Biochemist: The target is cytochrome b-c1 complex subunit 7: MALLRLGNRLWLNFCKSYQASVVSSLNQYGLKYDDIKVEDEDYQKALSRMSPEELQLRARRFKRAFDIDVKRKYLPEDLQKLQQPLEPYATKLIDDAKERRIEREILNTYN

The starting antibody Fv is: VH: EVQLQQSGTVLARPGASVKMSCEASGYTYTLYQMHWVKQRPGQGLEWIGAIFPYFGLISYIQKFKGKAKLTAVTSTTSVYMELSSLTNEDSAVYYCTLHPESDAMQYWGQGTLVTVSA VL: EIVLTQSPVTLSVTPGDSVSLSCRASRDVESFLHWFQQTSHESPRLLIKYASESASGIPSRFSGSGSGTDFTLSINSVETEDFGMYFCQQTDYEEYTFGGGTKLEIK

The predicted pose of the binder on its target:
């Protein structure tokens, strides 16, 4: 019991530390987690369903991230604190696209 | 020692596609950009675009949108550029160059010669 | 689009001479201007980064100066291996343009 609890506590601490590292990197470059997800079939479908305004904001974040790195200057500290990098904007559209694809595959199996 | 190794010379016909590779050895950091530069014979350097593999970000100059496609292998420092719908204007040497985190285009590949002829 | 104008187009010198190569940007690029050397049949080589910082392994005879729109690459006592093409590049804007180059040739 104590050893299993210690193992779980170490794992949870690793996950928190890893998440904090990812969040720190995203804040430094002004990026969102949904920006860096693998652009598979479901993600591509999600992008096709985004508004032009959302796509423009995403494109501007990407351009800023390249610029930040080339200019050797992270996003200013006060702006980093205002970032909400884990706030989703594509996750629901990705999940919806995935569910529709899986449902289609299941229905084709029964036909 | 960091070295960028590019794939070999390509002879292609108009309308075809070519995919070339660039692999960095001796570079172990996760944050870097890989840039691609075109040089036609006897001419200057033209920036094509870049990929930021850690974030999966890609940028192209407008002229090369739809012409060039950049991809990366997440488990290595290998990146690829595919050129489509080749014409004589695409005959050039194509360089990859690695931009270390918060630095400049420090490392250059040896170049890939692409020749497009009928 | 930012245009970088390099002058002179060709510069003929004798080894041992000291020279200056000019790069003028069509708009303010602050210090985000870099210099590259390309000798015959080789890849470009970074000489100077961020207008005035020497790249790793570059001889001290190469130096850079300037900011904004006017930049200079100086070569103190040109050596025989220095002959070739020199390009400036700006990275202030996403379209990281190169200048047309200056050819440094013997005599």
């Amino acid at each position: 019991m104590a050893l299993l609890r210690l193992g779980n506590r170490l794992w949870l601490n690793f996950c928190k530390s890893y998440q904090a590292s990812v969040v720190s990197s995203l804040n430094q470059y002004g990026l969102k987690y949904d920006d860096i997800k693998v652009e598979d079939e479901d993600y591509q479908k999600a992008l096709s369903r985004m508004s032009p305004e959302e796509l423009q904001l995403r494109a501007r974040r990407f351009k800023r991230a390249f610029d930040i790195d080339v200019k050797r200057k992270y996003l200013p500290e006060d702006l980093q604190k205002l970032q909400q990098p884990l706030e989703p904007y594509a996750t629901k559209l990705i999940d919806d696209a995935k569910e529709r694809r899986i449902e289609r595959e299941i229905l084709n199996t029964y036909n | 020692e960091v070295q960028l190794q590019q794939s070999g010379t390509v002879l292609a016909r108009p309308g075809a596609s070519v995919k070339m590779s660039c692999e960095a050895s001796g570079y172990t950091y996760t944050l870097y950009q890989m840039h691609w530069v075109k040089q036609r014979p006897g001419q200057g350097l033209e920036w094509i675009g870049a990929i930021f593999p850690y974030f999966g970000l890609i940028s192209y100059i407008q002229k090369f949108k739809g012409k060039a496609k950049l991809t990366a292998v997440t488990s290595t420092t290998s990146v690829y550029m595919e050129l489509s719908s080749l014409t004589n204007e695409d005959s050039a040497v194509y360089y990859c160059t690695l931009h270390p985190e918060s630095d400049a285009m420090q490392y250059w590949g040896q170049g890939t010669l692409v020749t497009v002829s009928a | 689009e930012i245009v970088l104008t390099q002058s002179p187009v060709t510069l003929s010198v004798t080894p041992g001479d000291s020279v200056s190569l000019s790069c003028r940007a069509s708009r303010d690029v602050e210090s985000f201007l870099h210099w590259f050397q390309q000798t015959s049949h080789e890849s470009p080589r970074l000489l100077i980064k961020y207008a005035s910082e020497s790249a790793s392994g570059i001889p001290s005879r190469f130096s850079g100066s300037g900011s904004g729109t006017d930049f200079t690459l100086s070569i103190n006592s040109v050596e025989t291996e220095d002959f070739g093409m020199y390009f400036c590049q700006q990275t202030d804007y996403e379209e990281y343009t190169f200048g047309g180059g200056t050819k440094l040739e013997i005599k």

Structural biologist: All structures and binding effects here are predictions rather than measurements, and may be mistaken.

Biochemist: Numbering each chain sequentially, the first step puts phenylalanine in place of heavy-chain Leu31 and isoleucine in place of heavy-chain Leu57. What happens?

Structural biologist: Heavy-chain Leu31 grazes target Tyr29, while Leu57 rests against target Leu31, Phe62 and Phe66. The variant ranks far lower. No reliable pose emerges to explain why, and the starting design remains the template.

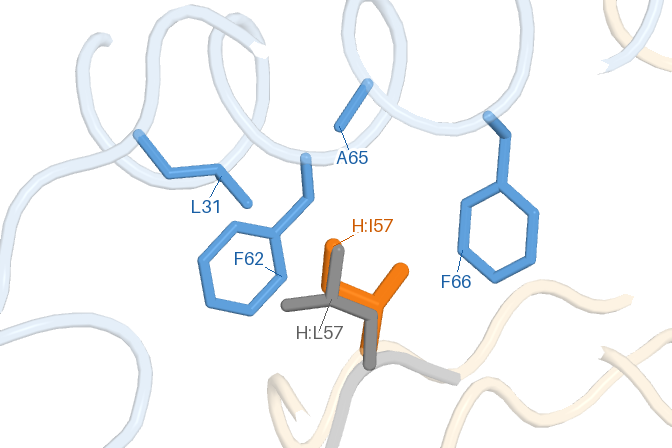
Isoleucine (orange) in place of heavy-chain Leu57 (gray), overlaid on the earlier pose, with target Leu31, Phe62 and Phe66 (blue). These views use one predicted model apiece and draw its polar contacts as dashes; the description keeps to bonds found in a majority of the models.

Biochemist: What about isoleucine in place of heavy-chain Leu57, with lysine in place of heavy-chain Ser102?

Structural biologist: The serine, in CDR-H3, touches target Arg72 and makes a backbone hydrogen bond to target Asp69. Predicted affinity rises sharply, making this the template. Isoleucine keeps the leucine's partners. Lysine adds a salt bridge to target Asp69, contact with Tyr74, and hydrogen bonds to Tyr29, Arg72 and the Lys73 backbone. Its reach and charge probably help, though the swaps come together.

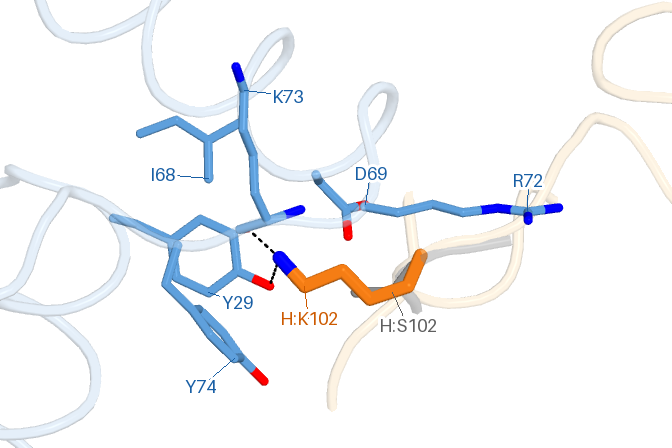
Lysine in place of heavy-chain Ser102, with target Tyr29, Asp69, Arg72 and Tyr74.

Biochemist: And now phenylalanine in place of heavy-chain Leu31 alone?

Structural biologist: This is the CDR-H1 leucine that grazes target Tyr29. The design ranks higher and becomes the template. The ring lies against that tyrosine, plausibly burying more surface. Only heavy-chain Lys102 separates this design from the first variant, which supports the lysine's importance.

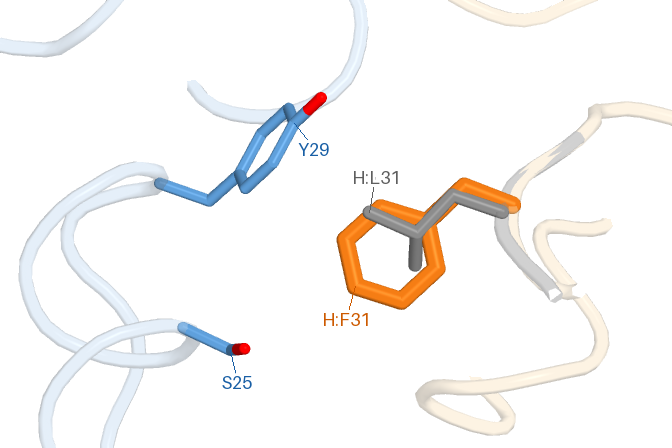
Phenylalanine in place of heavy-chain Leu31, with target Ser25 and Tyr29.

Biochemist: How about arginine in place of heavy-chain Gly56 and lysine in place of heavy-chain Glu101?

Structural biologist: The glycine brushes target Glu39; the glutamate hydrogen-bonds to target Tyr29 but sits near the target's negative Asp69. By the model, binding is more likely, and both swaps join the template. Arginine bonds to the target's Ile36 backbone and touches Val38, while lysine makes only glancing contacts. The new grip, relief of charge repulsion, or both could be responsible.

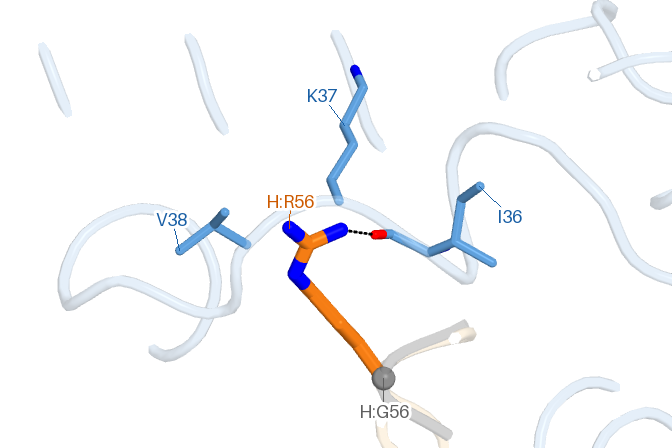
Arginine in place of heavy-chain Gly56, with target Ile36, Lys37 and Val38.

Biochemist: What does asparagine do in place of heavy-chain Phe55?

Structural biologist: That CDR-H2 ring nestles against target Tyr29, Leu31 and Ile36. Predicted affinity falls, so the template stays. The pose shifts, leaving asparagine skimming target Glu39, Arg58 and Phe62. A small amide seems a poor substitute on a hydrophobic patch.

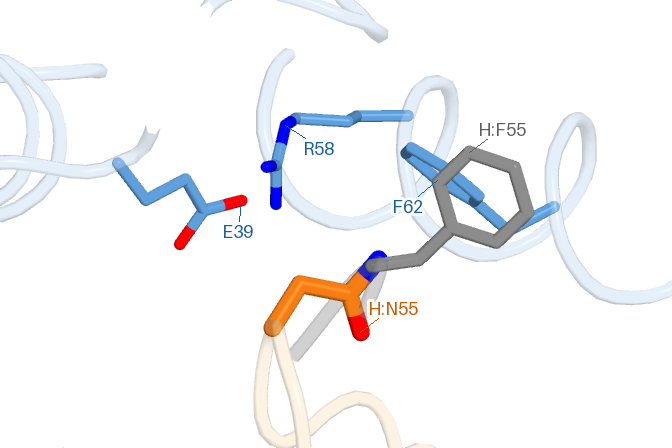
Asparagine in place of heavy-chain Phe55, with the old binder overlaid on the new pose near target Glu39, Arg58 and Phe62.

Biochemist: Suppose glutamate goes in place of heavy-chain Arg56, and isoleucine in place of heavy-chain Lys102?

Structural biologist: The arginine holds target Ile36 and Val38, and the lysine makes the network around target Asp69. This ranks far below the template. Glutamate finds no lasting partner, and isoleucine hardly reaches target Arg72. Either loss could account for the drop.

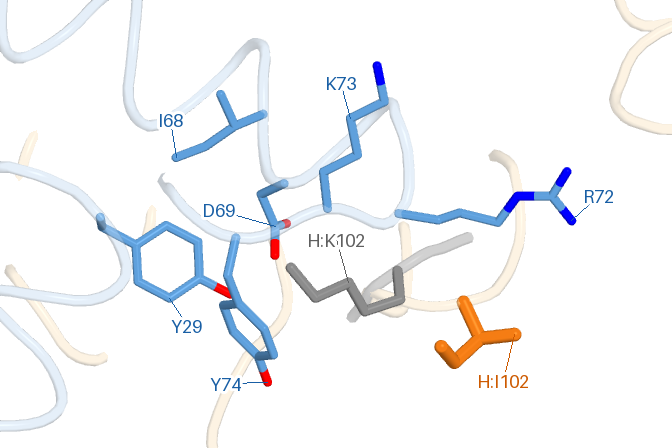
Isoleucine in place of heavy-chain Lys102, with target Tyr29, Asp69 and Arg72.

Biochemist: And tyrosine in place of heavy-chain Phe31, with alanine in place of heavy-chain Ile57?

Structural biologist: The phenylalanine meets target Tyr29; the isoleucine meets target Leu31, Phe62 and Phe66. Predicted affinity falls steeply, and neither swap is kept. Tyrosine trades ring packing for a hydrogen bond to target Ser25, and alanine loses target Leu31. Reduced hydrophobic contact at either site is a plausible cause.

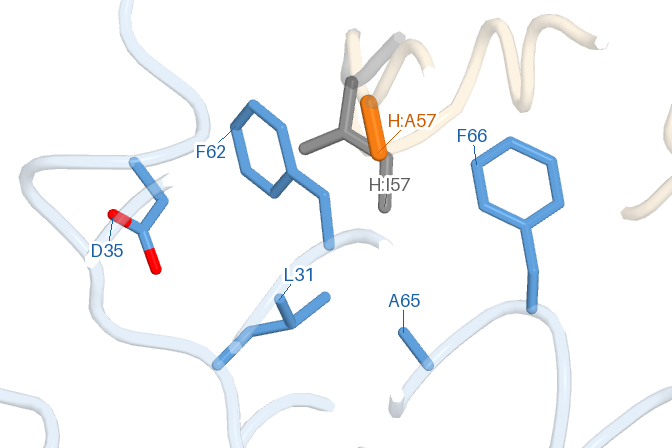
Alanine in place of heavy-chain Ile57, with target Leu31, Phe62 and Phe66.

Biochemist: The next step puts serine in place of heavy-chain Ala50 and tyrosine in place of light-chain Glu53. How does it fare?

Structural biologist: The alanine touches target Phe66, and the glutamate forms a salt bridge with target Arg72. The model finds this much less likely to bind, so the template stands. It offers no trustworthy pose, so blaming a buried hydroxyl or a lost charge pair would be guesswork.

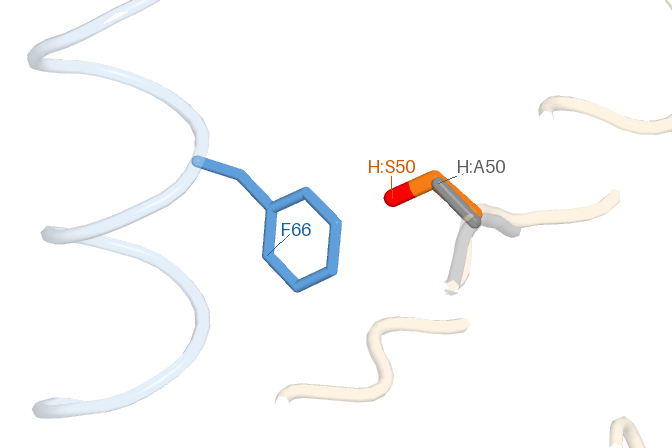
Serine in place of heavy-chain Ala50, overlaid on the earlier pose, with target Phe66.

Biochemist: What about leucine in place of heavy-chain Phe55?

Structural biologist: The ring spans target Tyr29, Leu31 and Ile36. Leucine ranks far lower and is dropped. It retains only Ile36, and heavy-chain Arg56 loses its bond to that residue's backbone. Hydrophobicity alone appears insufficient without the ring's size and shape.

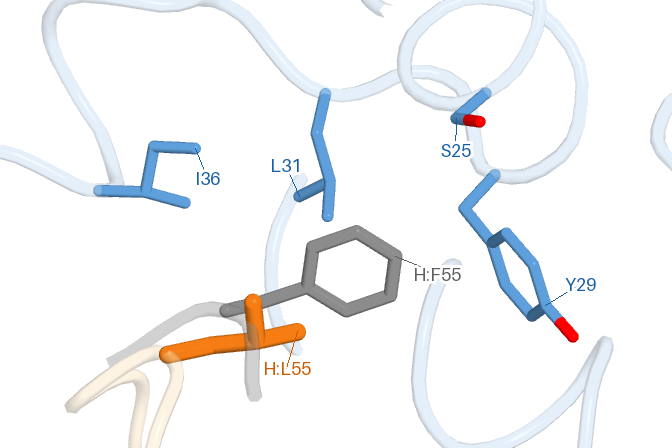
Leucine in place of heavy-chain Phe55, with target Tyr29, Leu31 and Ile36.

Biochemist: And asparagine in place of heavy-chain Arg56, plus tyrosine in place of heavy-chain Lys101?

Structural biologist: The arginine engages target Ile36 and Val38, while the lysine only brushes target Tyr29, Asp69 and Tyr74. Predicted affinity falls, leaving the template unchanged. Asparagine hydrogen-bonds to the target's Lys37 backbone, and tyrosine to target Tyr74. These bonds may not repay the lost packing and positive charge.

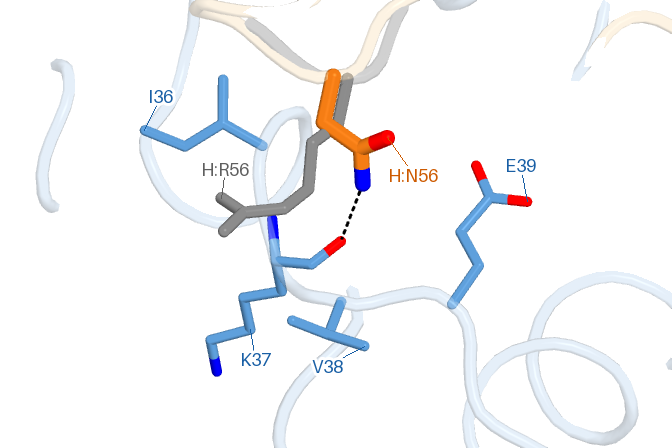
Asparagine in place of heavy-chain Arg56, with target Ile36, Lys37 and Val38.

Biochemist: How does lysine fare in place of heavy-chain Phe55?

Structural biologist: It replaces the ring lying on target Tyr29, Leu31 and Ile36. By the model, binding is far less likely, so phenylalanine stays. In a shifted pose, lysine pairs with target Glu39, bonds to the Asp35 backbone and touches Phe62, but approaches the target's positive Arg58. The new contacts apparently cannot compensate for leaving the original patch.

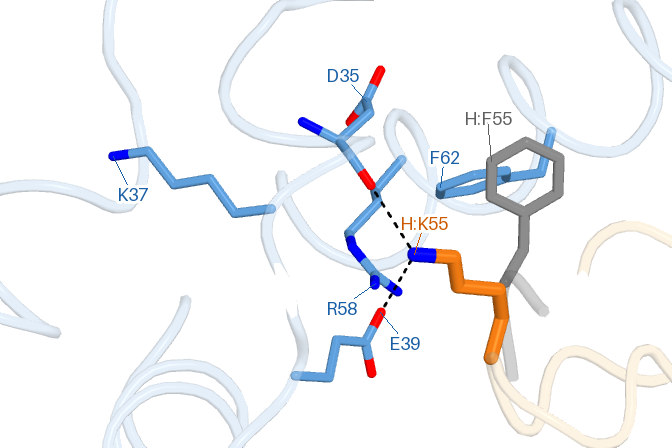
Lysine in place of heavy-chain Phe55, with the old binder overlaid on the new pose near target Asp35, Glu39 and Arg58.

Biochemist: What follows from glutamate in place of heavy-chain Lys102 and glycine in place of light-chain Thr91?

Structural biologist: The lysine pairs with target Asp69, and the threonine touches target Val70. The variant ranks lower and is set aside. Glutamate keeps the backbone bond to Asp69 but brings a like charge beside it, while glycine loses Val70. Both may hurt, despite new contacts from light-chain Tyr93.

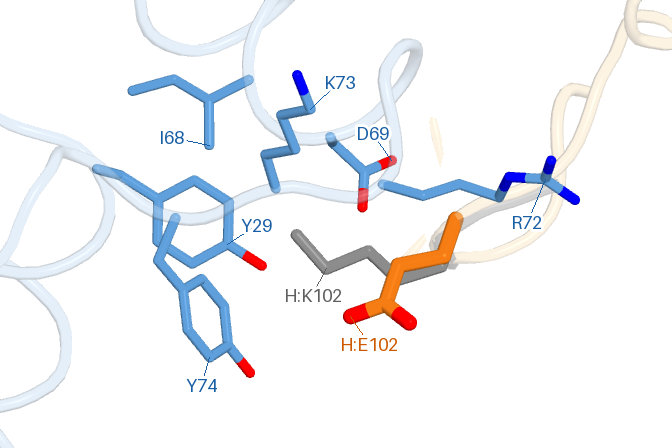
Glutamate in place of heavy-chain Lys102, with target Asp69, Arg72 and Tyr74.

Biochemist: And tryptophan in place of heavy-chain Ala50, with serine in place of light-chain Tyr96?

Structural biologist: The alanine sits against target Phe66. The tyrosine, in CDR-L3, hydrogen-bonds to target Lys63 and Asp67 and touches Val70. Predicted affinity falls far below the template's. Tryptophan reaches target Phe62 and Phe66, but serine has no stable contact. Crowding by the larger ring or loss of the tyrosine could explain it.

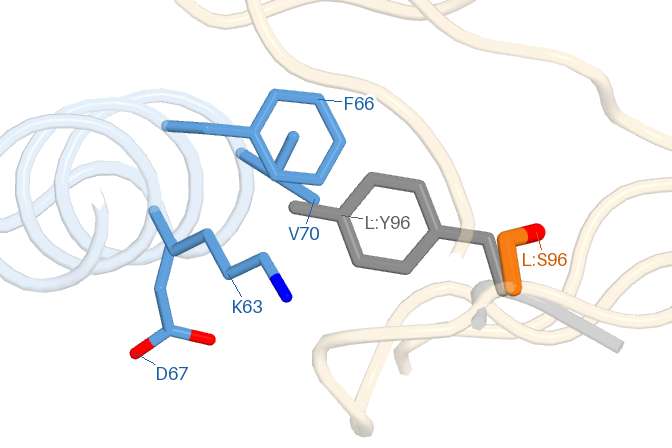
Serine in place of light-chain Tyr96, with target Lys63, Asp67 and Val70.

Biochemist: What about arginine in place of heavy-chain Phe55 and isoleucine in place of light-chain Tyr96?

Structural biologist: The former ring covers target Tyr29, Leu31 and Ile36; the latter reaches target Lys63, Asp67 and Val70. This ranks much lower, and the template holds. Arginine merely skims target Asp35 and Ile36, and isoleucine makes no persistent contact. Both rings probably matter, but this step cannot separate them.

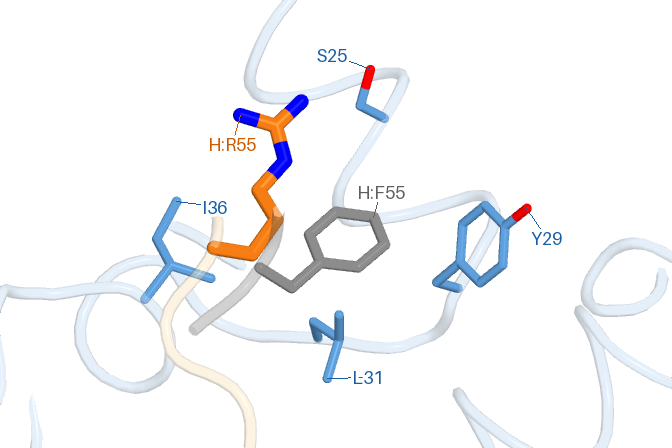
Arginine in place of heavy-chain Phe55, with target Tyr29, Leu31 and Ile36.

Biochemist: And glutamine in place of heavy-chain Phe55?

Structural biologist: The old partners are again target Tyr29, Leu31 and Ile36. The model rates this less likely to bind, and it is not kept. The binder shifts, with glutamine touching target Phe62 and making a backbone hydrogen bond to target Arg58. The ring seems to help set the pose.

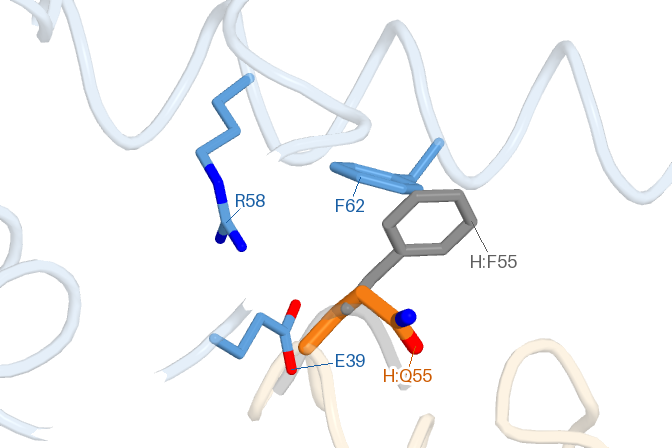
Glutamine in place of heavy-chain Phe55, with the old binder overlaid on the new pose near target Glu39, Arg58 and Phe62.

Biochemist: Which design comes out best overall?

Structural biologist: The one carrying heavy-chain Phe31, Arg56, Ile57, Lys101 and Lys102 ranks far above the start, with a confidently predicted interface: VH: EVQLQQSGTVLARPGASVKMSCEASGYTYTFYQMHWVKQRPGQGLEWIGAIFPYFRIISYIQKFKGKAKLTAVTSTTSVYMELSSLTNEDSAVYYCTLHPKKDAMQYWGQGTLVTVSA VL: EIVLTQSPVTLSVTPGDSVSLSCRASRDVESFLHWFQQTSHESPRLLIKYASESASGIPSRFSGSGSGTDFTLSINSVETEDFGMYFCQQTDYEEYTFGGGTKLEIK

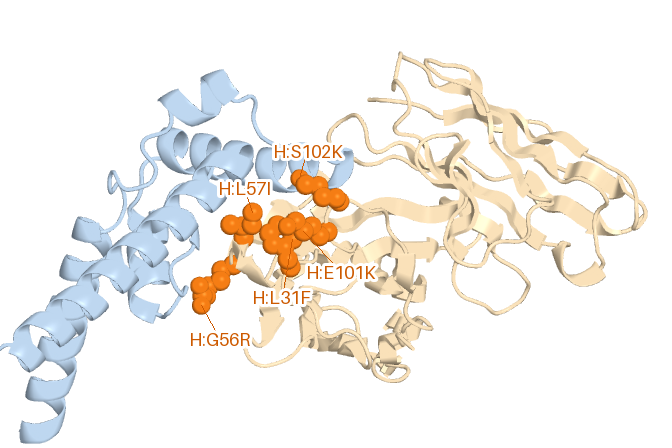
The whole final complex, with the target pale blue, the binder pale orange and the changed side chains as orange spheres.

Biochemist: So what does this target want from a binder?

Structural biologist: The predictions favor a long, positive side chain at heavy-chain 102, facing target Asp69. They also favor hydrophobic cover for target Tyr29, Leu31, Ile36, Phe62 and Phe66, from phenylalanines at heavy-chain 31 and 55 and a branched side chain at 57. Heavy-chain Arg56 and Lys101 are favored as a pair.

Every replacement tried for heavy-chain Phe55 ranks lower, even those that make new polar bonds. On the weaker evidence of paired swaps, the predictions favor keeping heavy-chain Ala50 small and nonpolar, light-chain Tyr96 and Thr91 against target Val70, and light-chain Glu53 opposite target Arg72, while avoiding negative charge at heavy-chain 56, 101 and 102.